Designing a minibinder against the thioesterase YciA

The starting design was a 92-residue minibinder that laid a sheet rich in aromatic side chains across helices, a strand and nearby loops of its target, the acyl-CoA thioesterase YciA from Hyphomicrobiales.

Target sequence: MTDSQVTDSQVTDTHVHAPLSNDAGPKGDLCIRTLAMPADTNANGDIFGGWLLSQMDLGGGVFASKVAKSRTVTVAIDAMNFRKAVNVGDLVSVHANLVRIGRTSITVHLEAWVLRRREQQSILVTDGNFTYVSIDEQGHPQPIQRDGATIET

Starting binder sequence: MSAKERAKRIIEEALKGVKDPEFAFEGRESVTVFVFLEDGSTLFIFWWRKKLRISKLSPDGSSEVLEEVEDISRKEFFEILKKLKNLKVIKR

Backbone model:
Amino acid sequence: MTDSQVTDSQVTDTHVHAPLSNDAGPKGDLCIRTLAMPADTNANGDIFGGWLLSQMDLGGGVFASKVAKSRTVTVAIDAMNFRKAVNVGDLVSVHANLVRIGRTSITVHLEAWVLRRREQQSILVTDGNFTYVSIDEQGHPQPIQRDGATIET
Amino acid sequence: MSAKERAKRIIEEALKGVKDPEFAFEGRESVTVFVFLEDGSTLFIFWWRKKLRISKLSPDGSSEVLEEVEDISRKEFFEILKKLKNLKVIKR
């Protein structure tokens, strides 16, 4: 039972009503949680997609820097799925999963979830793969130490 | 035609179908720009170590490098970007 708070009332037994086989909440480490603000919207109140990608990139960068134990730069983005828009007042959460560590690079799968104002459950709005490269003090690529990391399969 | 001139043309053509607005994220080491196009694709414009790369992210999530330009300063890179009139630059 996580502390991220039961959205259901305590008067109903959530374990009985939620067929958890289809409820895939966020996967990966929480990296960013922020509110989508009016300054990030068009006149209709729609949050700009570029703003959301910036939040994902920032979160992924923090995650990648911890893995690489270095500063990193974003070098590629692919496998994006743009599922739903972000609205003003949405609580945006970015979650990161390690996909692959190469010699100088780290590929991270990022999920952006929103909790709509007045709603009880988060929804997945965008996900994709972001690739970062470890850099040294001069900004050049450098090898990543692969101490015991288990990638995949 | 030089890679620099091809890059300028790619950006100029993209402007014909740009969704509003565009974002640039300027860090100490690199600049990343996302340009959302009306056909559902996205240009990923990336500057790092005096190199410019333009990639197109298709709606299916795959990407393709369209152009790479060597020996471009940060200042020259932003001169190329001036065509993106609604560009928001966020420092990080």

The binder's Phe23, Phe25, Phe34 and Phe36 rested mainly on the target's helical surface around Gly49 to Ser54. Its Phe44, Phe46 and Trp48 followed the target strand around Val75. All structures and binding changes described here were computed from predicted interfaces, not measured. Each trial altered the baseline, meaning the best design up to that point.

The first trial put tryptophan in place of the binder's Phe36, which lay against the target's Gly49, Leu53 and Phe82. The modelled interaction got weaker. No reliable pose emerged, but the larger ring may have been too bulky for this site.

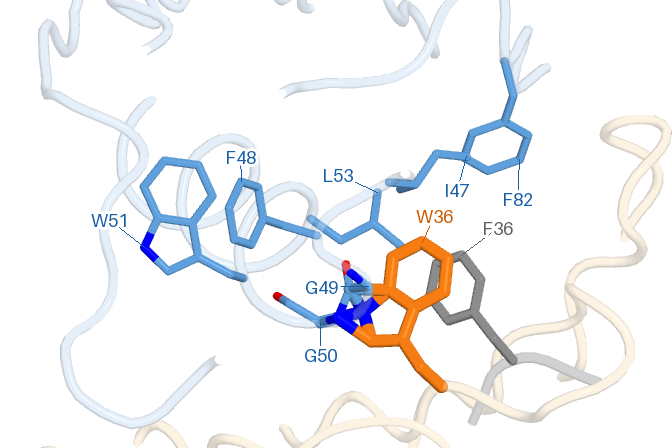
Tryptophan (orange) in place of the binder's Phe36 (gray), with target residues in blue, including Gly49, Leu53 and Phe82. These views use one predicted model apiece and draw its polar contacts as dashes; the text goes by what most predictions agree on, which may be fewer bonds.

Next came glutamate in place of Asp20, a binder loop residue that only grazed the target's Phe48. This was predicted to improve binding, and it joined the baseline. Glu20 settled against Phe48, probably because its extra methylene gave more reach with the same charge.

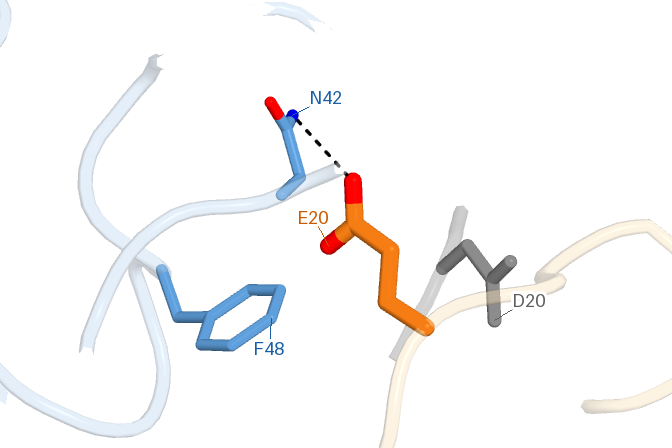
Glutamate in place of Asp20, near the target's Asn42 and Phe48.

The third trial put leucine in place of Phe36, again changing the ring that met the target's Gly49, Leu53 and Phe82. The variant was expected to be a weaker binder. Leu36 held no consistent contact, and the binder's Trp48 lost its hydrogen bond to the target's Gly139 backbone, although binder Phe34 picked up target Ser54. Taken with the tryptophan result, this suggested a site sized for phenylalanine.

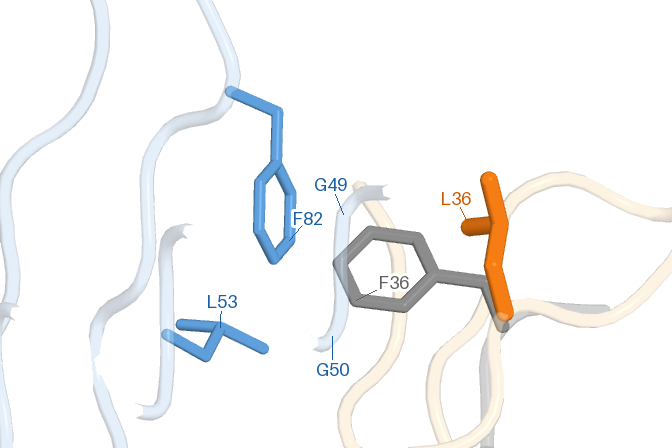
Leucine in place of Phe36, near the target's Gly49, Leu53 and Phe82.

Leucine was then tried in place of Thr32, a binder strand residue in faint contact with the target's Asp57 and Thr74. The modelled interaction got much weaker. The variant could not be placed with confidence; perhaps a larger, nonpolar side chain fitted poorly beside those polar groups.

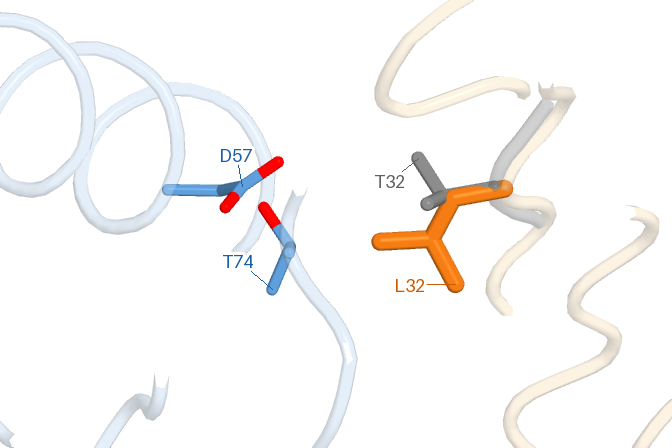
Leucine in place of Thr32, overlaid on the earlier pose near the target's Asp57 and Thr74.

The fifth trial put asparagine in place of Phe25, whose ring covered Ser54 on the target helix. This was predicted to impair binding severely. There was no dependable pose to inspect, though a small amide would plausibly leave that surface uncovered.

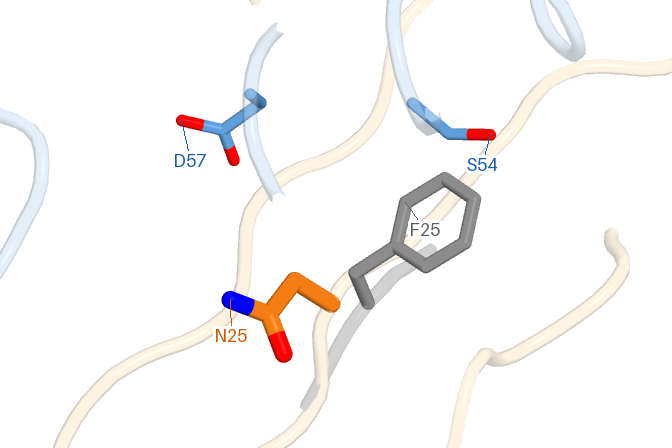
Asparagine in place of Phe25, overlaid on the earlier pose near the target's Ser54 and Asp57.

Glutamate followed in place of the binder's Arg53, which hydrogen-bonded to the backbone of the target's Val75. The result was expected to be a much weaker binder. Its pose was uncertain, but glutamate cannot donate a hydrogen bond to a backbone carbonyl as arginine can, which may explain the loss.

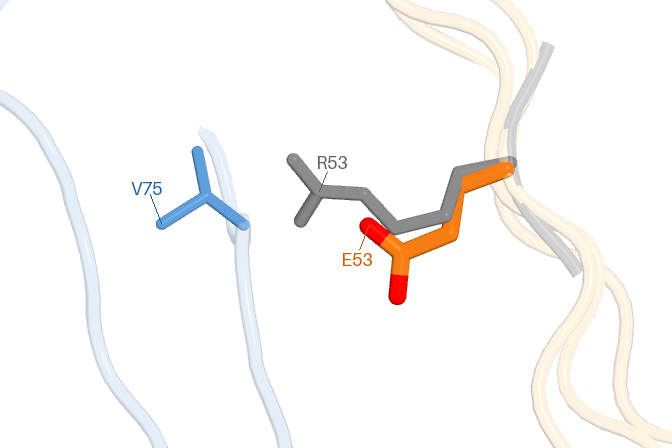
Glutamate in place of Arg53, overlaid on the earlier pose near the target's Val75.

The seventh trial put asparagine in place of Phe23, which in this baseline leaned on the target's Phe48. Predicted binding was about the same, and the mutation was not kept. The binder took a different pose, with Asn23 just brushing the target's Pro141, so the result did not show that the ring was dispensable in the original arrangement.

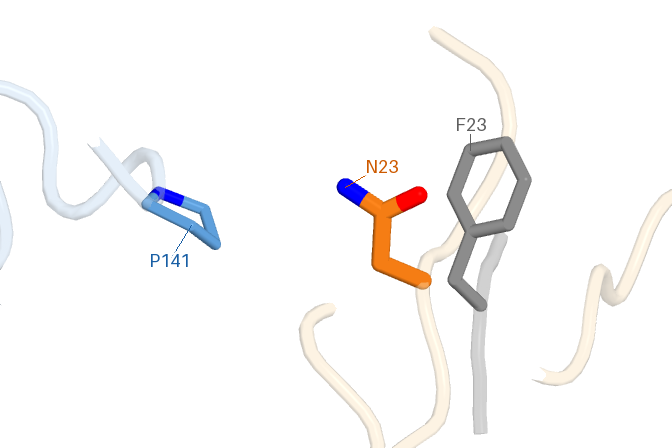
Asparagine in place of Phe23, with the old binder overlaid on the new pose near the target's Pro141.

Isoleucine then went in place of the binder's Arg28, which lay against the target's Arg71 despite their shared positive charge. The modelled interaction got weaker. No trustworthy pose was available to explain why, but the arginine's packing or its suitability for a loop may have outweighed the repulsion.

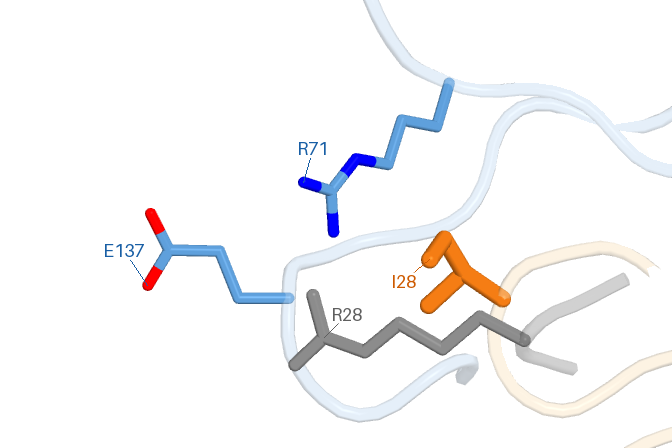
Isoleucine in place of Arg28, near the target's Arg71 and Glu137.

The ninth trial put glutamine in place of Leu57, a binder strand residue touching the target's Ile77. This was predicted to improve binding greatly, and it entered the baseline alongside Glu20. Gln57 hydrogen-bonded to the backbone of the target's Ala79 and Met80 and nestled against Met80. The binder's Gly61 lost its backbone bond to Ala79, but its Phe25 gained the target's Asp57 and Leu58, and its Phe34 gained the target's Gly50. The amide probably satisfied backbone groups that leucine could not, and may have helped seat the sheet on the helix.

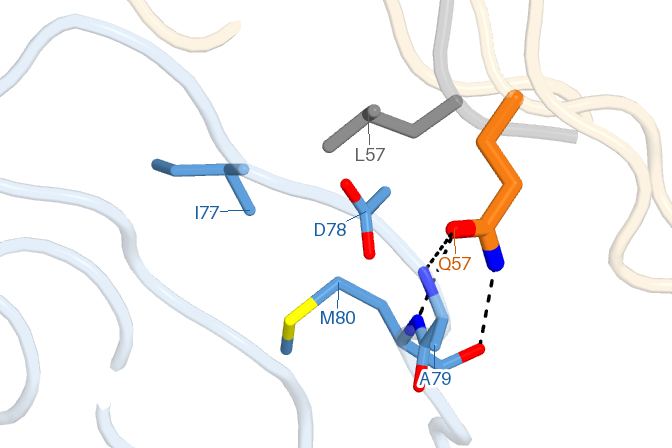
Glutamine in place of Leu57, near the target's Ile77, Ala79 and Met80.

Next was aspartate in place of Arg49, a binder loop residue resting on the target's Gly139 and His140. The modelled interaction got stronger, and this variant became the baseline. Asp49 touched His140 and hydrogen-bonded to it, while the binder's Trp48 lost its contacts with the target's Ile135, Gly139 and Pro141. The gain could have come from the new bond or simply from removing a long, positive side chain.

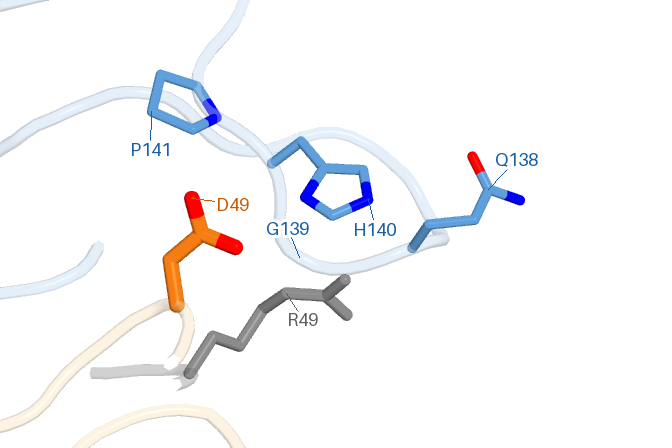
Aspartate in place of Arg49, near the target's Gly139, His140 and Pro141.

The eleventh trial put serine in place of Phe25, which by then spanned the target's Ser54, Asp57 and Leu58. The variant was expected to be a much weaker binder. Ser25 formed a hydrogen bond to Asp57, but the ring's packing was gone and the binder's Phe34 left the target's Gly50. As with asparagine, a small polar group apparently could not replace broad coverage of the helix.

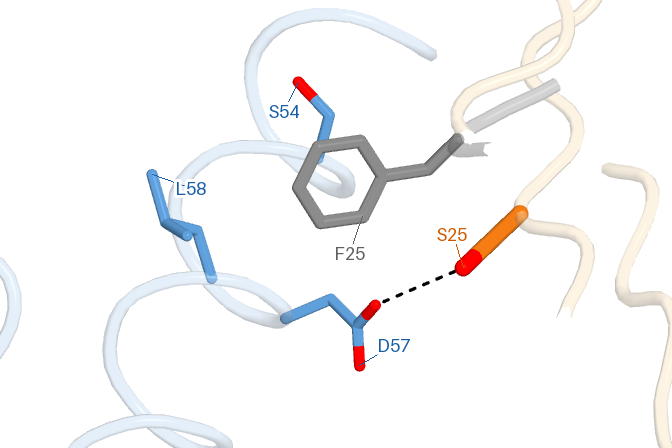
Serine in place of Phe25, near the target's Ser54, Asp57 and Leu58.

Arginine was then placed in the binder in place of Trp48, which sat on the target's Val73 and Val75. The modelled interaction got far weaker. The pose could not be settled, but a charged side chain was probably a poor partner for these valines.

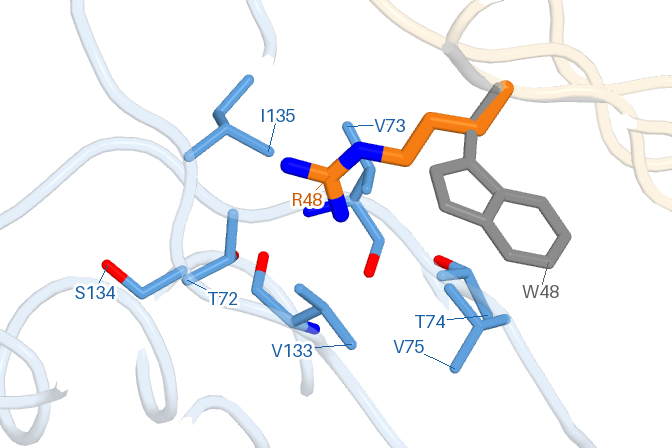
Arginine in place of Trp48, overlaid on the earlier pose near the target's Val73, Val75 and Ile135.

The thirteenth trial put glutamate in place of the binder's Lys88, which lay along the target's Phe48. This was predicted to impair binding sharply. Glu88 scarcely reached the ring, the binder's Glu20 also came off it, and its Phe25 lost the target's Asp57 and Leu58. Lysine's longer, positive side chain likely suited the aromatic ring better, and the new negative charge may have repelled Glu20.

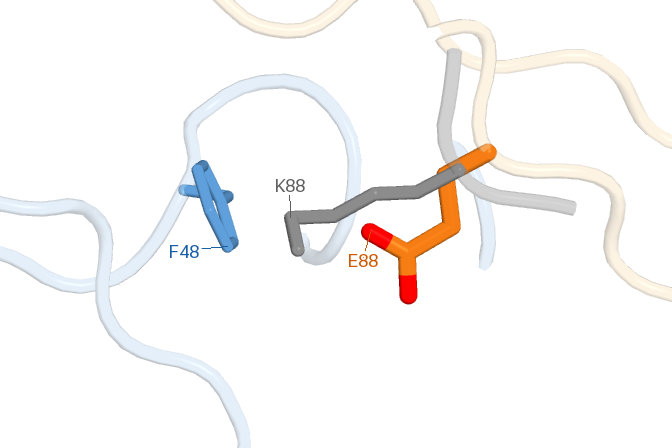
Glutamate in place of Lys88, near the target's Phe48.

Isoleucine followed in place of Ser30, a binder loop residue in contact with the target's Val73. The result was expected to be a far weaker binder. Ile30 still met Val73, but binder Glu29 stopped packing against target Arg71, binder Phe34 left target Gly50, and binder Asp49 lost its bond to target His140. The branched side chain may have nudged the whole interface out of position.

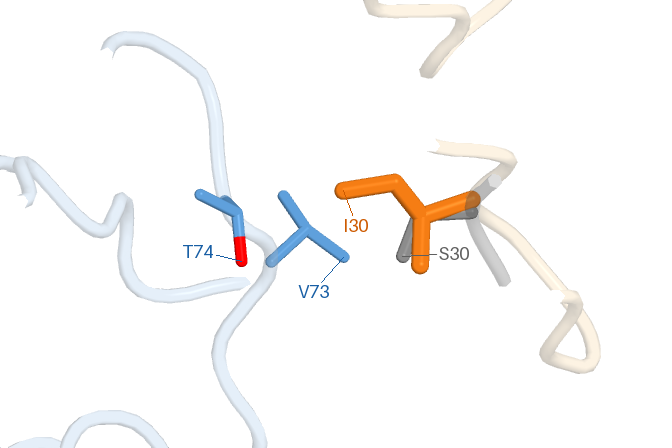
Isoleucine in place of Ser30, near the target's Val73 and Thr74.

The fifteenth trial put alanine in place of Asp49, which touched and hydrogen-bonded to the target's His140. The modelled interaction was essentially unchanged, and the baseline kept aspartate. Ala49 only skimmed the target's Gly139, while the binder's Thr32 gained a hydrogen bond to the target's Asp57. The earlier gain here may therefore have come mostly from losing arginine, although the new Thr32 bond could have compensated.

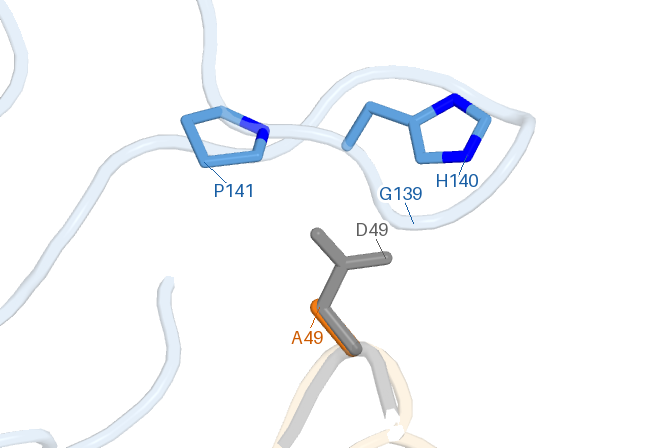
Alanine in place of Asp49, near the target's Gly139, His140 and Pro141.

The best design overall carried glutamate in place of Asp20, aspartate in place of Arg49 and glutamine in place of Leu57. It was expected to be a much stronger binder than the start. In its confidently predicted interface, Glu20 also hydrogen-bonded to the backbone of the target's Gly49 and Gly50.

Final binder sequence: MSAKERAKRIIEEALKGVKEPEFAFEGRESVTVFVFLEDGSTLFIFWWDKKLRISKQSPDGSSEVLEEVEDISRKEFFEILKKLKNLKVIKR

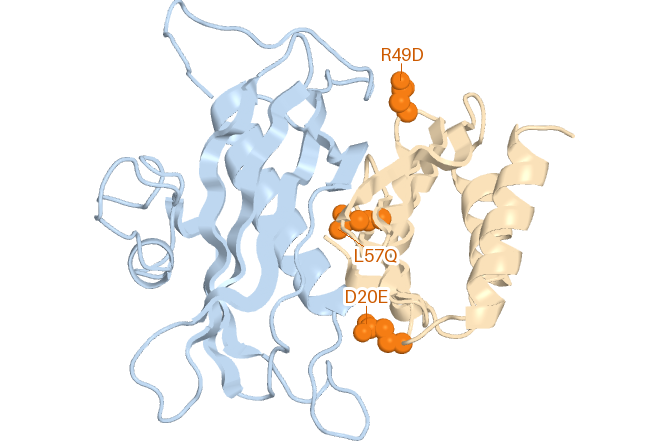
The whole final complex, with the target pale blue, the binder pale orange and the side chains that differ from the start as orange spheres.

Overall, the predictions favored aromatic packing bordered by hydrogen bonds to the target's backbone. On the binder, that meant phenylalanine at position 25 across the target helix, phenylalanine at 36 against the target's Leu53 and Phe82, and tryptophan at 48 over its Val73 and Val75. The target's backbone was well served by binder Arg53 at Val75 and binder Gln57 at Ala79 and Met80, while its Phe48 suited the long side chains of binder Glu20 and Lys88. At binder position 49, a short side chain did better than arginine. The predictions argued against bulky hydrophobic residues at binder positions 30 and 32, isoleucine at 28, small polar residues at 25, a larger or smaller side chain at 36, arginine at 48, and charge reversal at 53 or 88.